Biochemist: The target is a family 1 glycosyl transferase from Pseudomonadota.

Target sequence: MTAVTIRVASLNEVRRNTIAAMQGDKSTRGEFVTFLSFGDLHSTLTPKRMDILNAMTGEGELTFREVASRVGRDVKAVHTDITALIKCGIVERGDSGVIFPYDGMHFDFLLGHGHAA

Starting minibinder: SEEKEMKEAVKNLPPNLKKQLKKIVEAFKKGASAEELAKRMKKFEKKLGFNNTFAMPAKSAKEGLKALLDSIAQAFDN

Predicted structure:
Amino acid sequence: MTAVTIRVASLNEVRRNTIAAMQGDKSTRGEFVTFLSFGDLHSTLTPKRMDILNAMTGEGELTFREVASRVGRDVKAVHTDITALIKCGIVERGDSGVIFPYDGMHFDFLLGHGHAA
Amino acid sequence: SEEKEMKEAVKNLPPNLKKQLKKIVEAFKKGASAEELAKRMKKFEKKLGFNNTFAMPAKSAKEGLKALLDSIAQAFDN
Repeated sequence: MTAVTIRVASLNEVRRNTIAAMQGDKSTRGEFVTFLSFGDLHSTLTPKRMDILNAMTGEGELTFREVASRVGRDVKAVHTDITALIKCGIVERGDSGVIFPYDGMHFDFLLGHGHAA
Repeated sequence: SEEKEMKEAVKNLPPNLKKQLKKIVEAFKKGASAEELAKRMKKFEKKLGFNNTFAMPAKSAKEGLKALLDSIAQAFDN
């Protein structure tokens, strides 16, 4: 199990990454979760949802009830947040529960003066 | 140009990967769902070592993926 890099990248950057990967560029190797803007990242990864991801990190498959217990929250509220995380592809459904299949999170994005090209 | 770079990258793919990518483009042209296209594209990119998930609101993820696939489709067409 490896760490995932959570990043913000434009469509142009993603296209360049795809080209570079096809060309064998080793800098594209890794596990990534890509948001198209910081606004999308901020609206998706709320503090409460980050608490959920932290509680799931390195734990393998957990039930909604197990996650709720670990973060000390109502199961219905946690179910709503995990469902949103599944929809955006950050959390996966398993046979008996849900998994965040990484042993850590690395955040890698630039705020302020976005870099073109 | 990036269009030229995409075309050359696609041209130089190993035959099995080029065939897989072409099938994804054909599914895109036939109107496959964004969810299905994302799944196939992720599997393709993972074979390149680039295991990328678009983690966006559903609408922007769909639009972004379709823009990428349109760029790839143009590389096959000319």

Structural biologist: All structures and binding outcomes here are computed, not measured, and may be mistaken.

Biochemist: What happens with L to F at position 48, F to Y at position 50 and A to D at position 55?

Structural biologist: Predicted binding is stronger, making this the current lead. Binder F48 keeps leucine's contacts with target A21 and M22. Y50 still lies against target N17, A21, T28 and F32, and adds a hydrogen bond to R7. D55 trades a backbone hydrogen bond with target T34 for a hydrogen bond to T44. No single swap can take the credit.

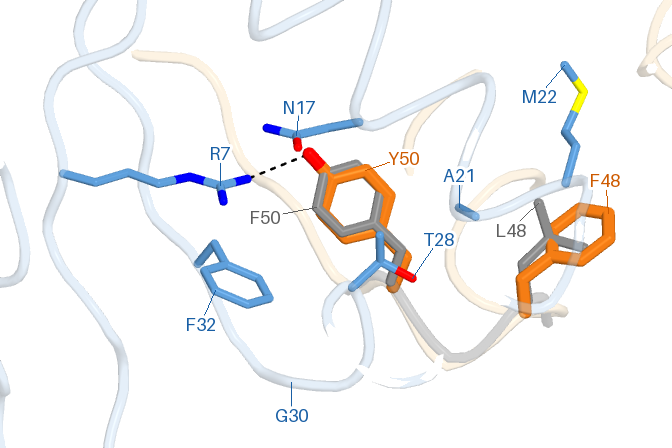
F to Y at position 50 and L to F at position 48 near target R7, M22 and F32, with old side chains gray, new ones orange and target residues blue. Here and below, any dashes link polar atoms that lie close in one sampled model; only those that persist from model to model count as bonds in the text.

Biochemist: And Y to D at position 50?

Structural biologist: A large predicted loss. This strand position gives up its ring contacts and the bond to target R7, making only a backbone hydrogen bond to R29 as the binder shifts. A short, charged side chain probably cannot cover that surface.

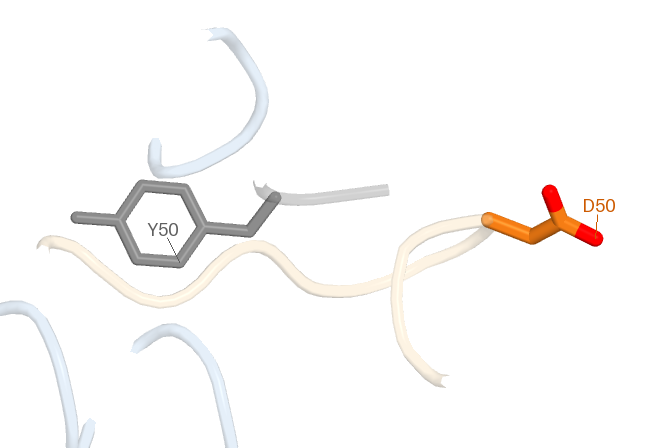
Y to D at position 50, with the old binder laid onto the new pose.

Biochemist: What about A to K at position 58?

Structural biologist: The modelled interaction gets stronger, and the swap is kept. Alanine in this loop hardly reaches target D40. Lysine rests against it and hydrogen bonds to target S43 and T44, so its length and amino group seem to suit this polar patch.

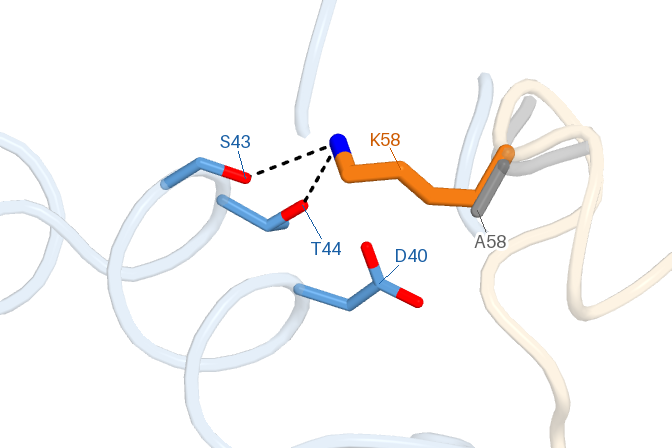
A to K at position 58, beside target D40, S43 and T44.

Biochemist: How does F to P at position 48 fare?

Structural biologist: It scores far below the current lead. Its contacts with target A21 and M22 vanish, the binder moves, and neighboring G49 loses its backbone bond to target G30. Proline lacks a backbone NH and may distort the end of the binder's third helix.

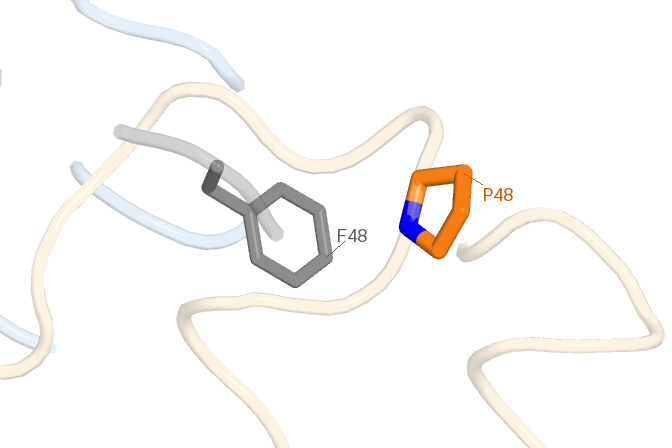
F to P at position 48, with the old binder laid onto the new pose.

Biochemist: And D to F at position 55?

Structural biologist: Predicted binding is weaker. The ring still touches target F35, T44 and C88, and the backbone bond to T34 returns. However, binder positions 55 and 58 both stop hydrogen bonding to target T44, suggesting that those polar links outweigh added bulk.

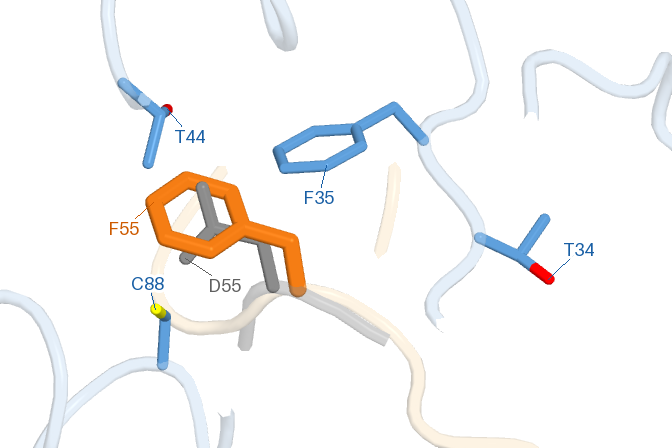
D to F at position 55, among target T34, F35, T44 and C88.

Biochemist: What of T to M at position 53, D to L at position 55 and P to F at position 57?

Structural biologist: The calculation strongly disfavors this variant. Binder M53 keeps threonine's contacts, but F57 loses target K87, and neither L55 nor K58 hydrogen bonds to target T44. That echoes the previous variant, though the three effects cannot be separated.

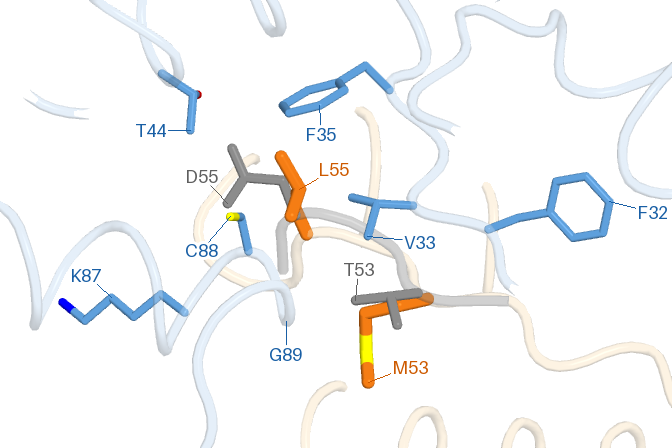
T to M at position 53 and D to L at position 55, near target V33, F35, T44 and C88.

Biochemist: What does M to R at position 56 do?

Structural biologist: It brings a predicted loss. Methionine in this loop has no stable target contact, and arginine only grazes target I86 through G89. Elsewhere, binder A67 leaves target L11. These contacts offer no clear explanation.

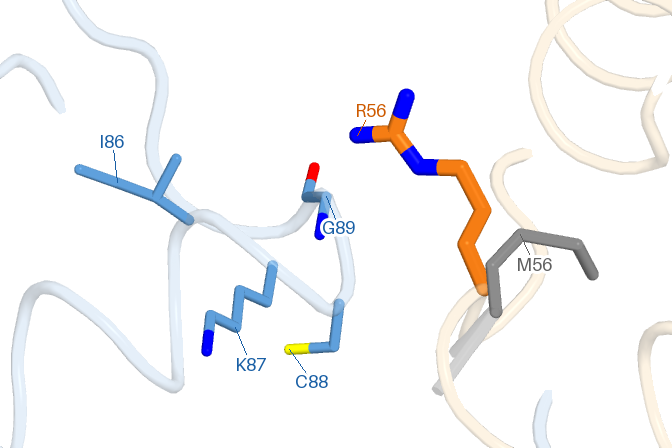
M to R at position 56, near target I86, K87, C88 and G89.

Biochemist: Take L to A at position 13, F to A at position 54 and S to Q at position 60.

Structural biologist: The modelled interaction gets much weaker. Binder A13 no longer reaches target M22, A54 gives up the ring's packing against target V14, T34 and L36, and Q60 loses serine's hydrogen bond to target D40. The bonds to target T44 also go. Lost hydrophobic coverage plausibly contributes.

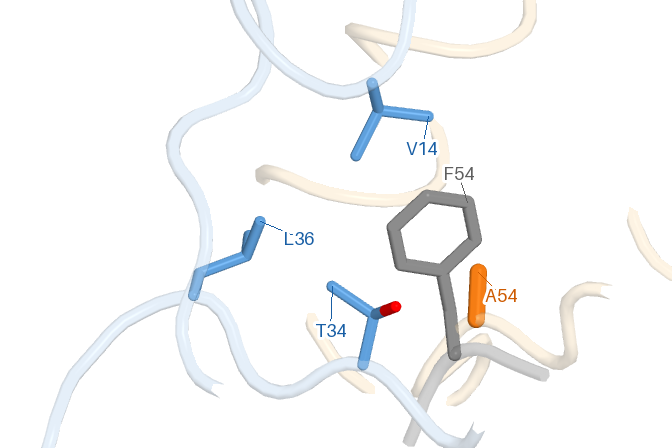
F to A at position 54, beside target V14, T34 and L36.

Biochemist: And T to S at position 53?

Structural biologist: That is a predicted gain, and it joins the current lead. Serine preserves the backbone pairing with target F32 and T34, but, lacking threonine's methyl group, stops packing against V33 and G89. Binder N52 also loses its bond to target R7. The contacts do not explain the gain.

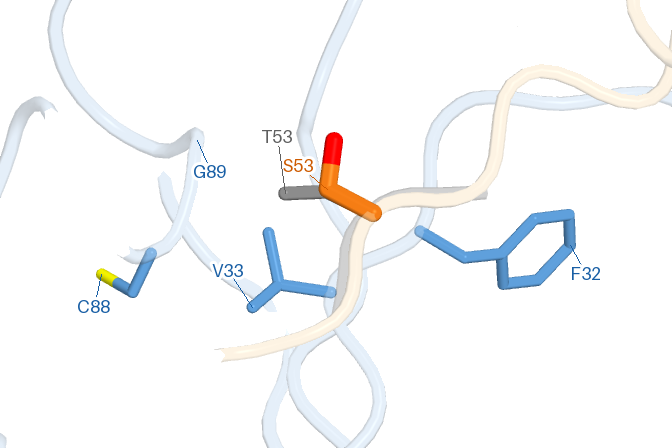
T to S at position 53, near target F32, V33, C88 and G89.

Biochemist: How about F to V at position 48, G to R at position 49 and S to I at position 53?

Structural biologist: Predicted binding is far weaker. Binder V48 loses target M22, while R49 drops glycine's backbone bond to target G30 and brings positive charge near target R29. I53 regains contact with target V33 and G89. Lost packing, lost pairing and repulsion could all contribute.

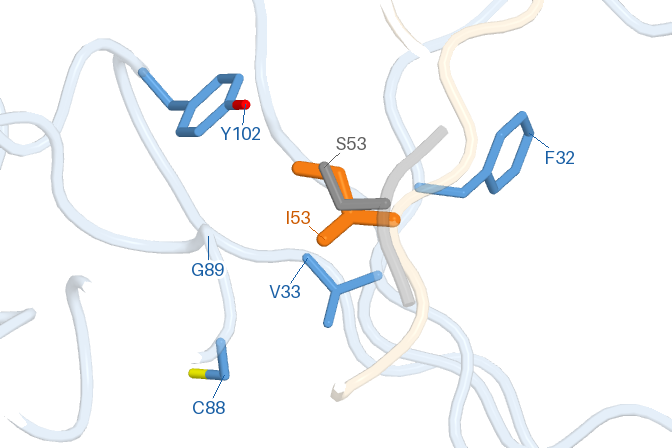
S to I at position 53, near target F32, V33, G89 and Y102.

Biochemist: What comes of S to D at position 71?

Structural biologist: It scores about level with the current lead and is not kept. Serine in the fourth helix only brushes target R15, whereas aspartate forms a salt bridge with it. The cost of drawing both charges out of water may offset their attraction.

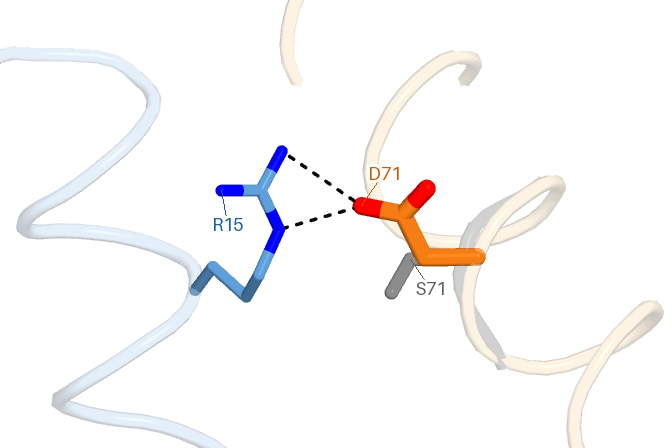
S to D at position 71, beside target R15.

Biochemist: And E to S at position 2, A to G at position 9 and Y to G at position 50?

Structural biologist: The predicted loss is large, and the binder cannot be placed reliably. Previously, binder E2 paired with target R15 and R16, A9 touched target M22, and Y50 covered the patch around target F32. Glycine removes that ring and may loosen the first helix, but the new contacts are unknown.

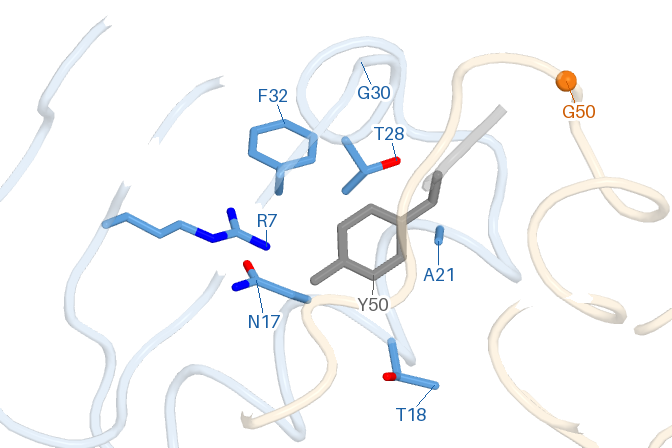
Y to G at position 50, laid onto the earlier pose near target R7, N17, A21 and F32.

Biochemist: What about L to F at position 21, P to D at position 57 and A to T at position 67?

Structural biologist: This variant is disfavored by the calculation. Binder F21 settles against target M22 and D57 forms a salt bridge with target K87, but the fourth helix loses contacts with target L11, T18 and L36. Those losses, or a looser loop without proline, may outweigh the additions.

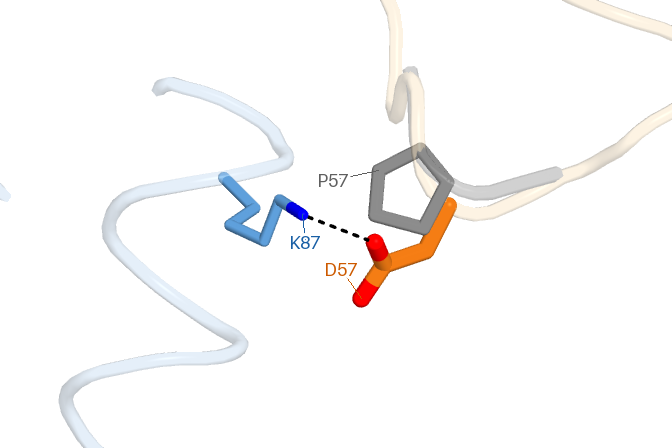
P to D at position 57, beside target K87.

Biochemist: How does N to M at position 52 do?

Structural biologist: The modelled interaction becomes much weaker. Asparagine lies against target F32 and hydrogen bonds to T34, while methionine merely touches T34. This strand position appears to need a compact polar group that methionine cannot supply.

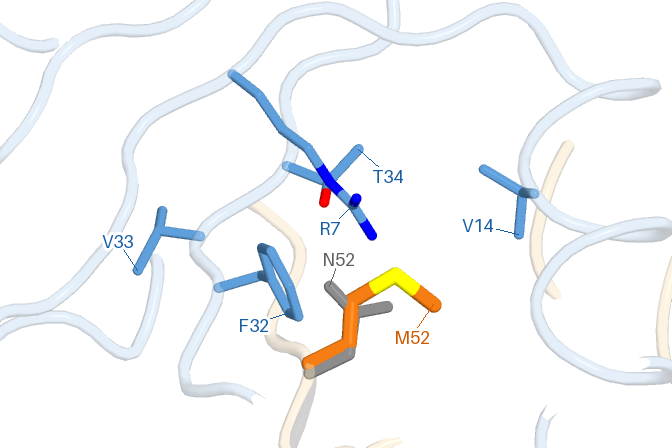
N to M at position 52, near target R7, F32 and T34.

Biochemist: Take E to I at position 5, Y to L at position 50 and F to E at position 54.

Structural biologist: That scores far below the current lead, with no dependable placement to inspect. Binder E5 had touched target I19, and both rings had covered partly hydrophobic surfaces. Removing them and putting a charge at position 54 is a plausible cause, though no swap is isolated.

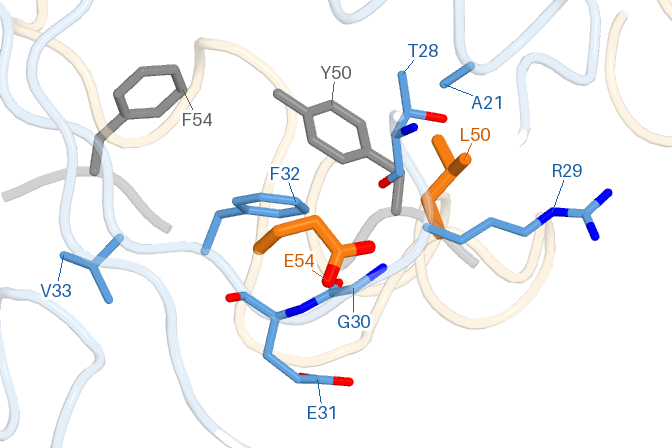
Y to L at position 50 and F to E at position 54, laid onto the earlier pose near target A21, T28 and F32.

Biochemist: And E to L at position 2?

Structural biologist: Predicted binding is essentially unchanged, so glutamate stays. Leucine replaces the salt bridges to target R15 and R16 with packing against N12, R15, R16 and I19. One kind of contact seems to compensate for the other.

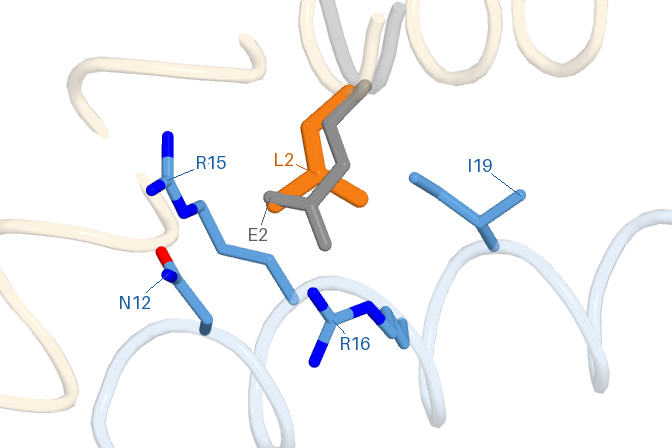
E to L at position 2, among target N12, R15, R16 and I19.

Biochemist: Which design is best overall?

Structural biologist: The one carrying F48, Y50, S53, D55 and K58. Its predicted binding is far stronger than the starting design's, and its interface is modelled confidently.

Its sequence: SEEKEMKEAVKNLPPNLKKQLKKIVEAFKKGASAEELAKRMKKFEKKFGYNNSFDMPKKSAKEGLKALLDSIAQAFDN

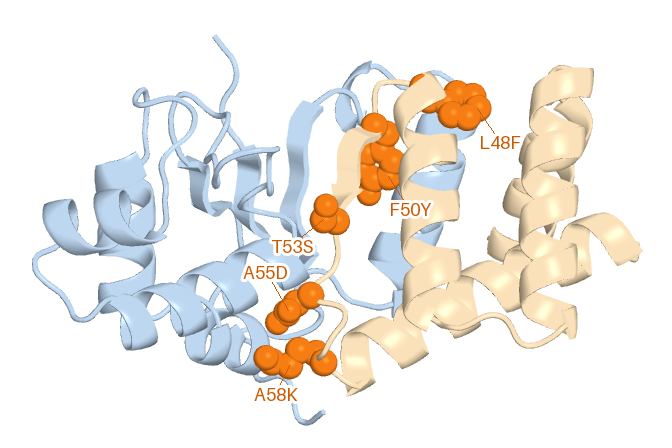
The final complex, with the target pale blue, the binder pale orange and side chains that differ from the start as orange spheres.

Biochemist: So what does this target want from a binder?

Structural biologist: The predictions favor backbone pairing between binder positions 49 to 53 and target G30, F32 and T34. Along that stretch they favor an aromatic ring at 50, asparagine at 52 and serine over threonine at 53. On either side, they favor a bulky hydrophobic residue at 48 against target A21 and M22, and probably a ring at 54, though that evidence comes from combined swaps. Aspartate at 55 and lysine at 58 suit the polar patch around target D40 and T44.

They argue against proline at 48, losing the ring at 50, hydrophobic replacements at 52 or 55, and arginine at 56. An extra salt bridge alone does not guarantee a predicted gain.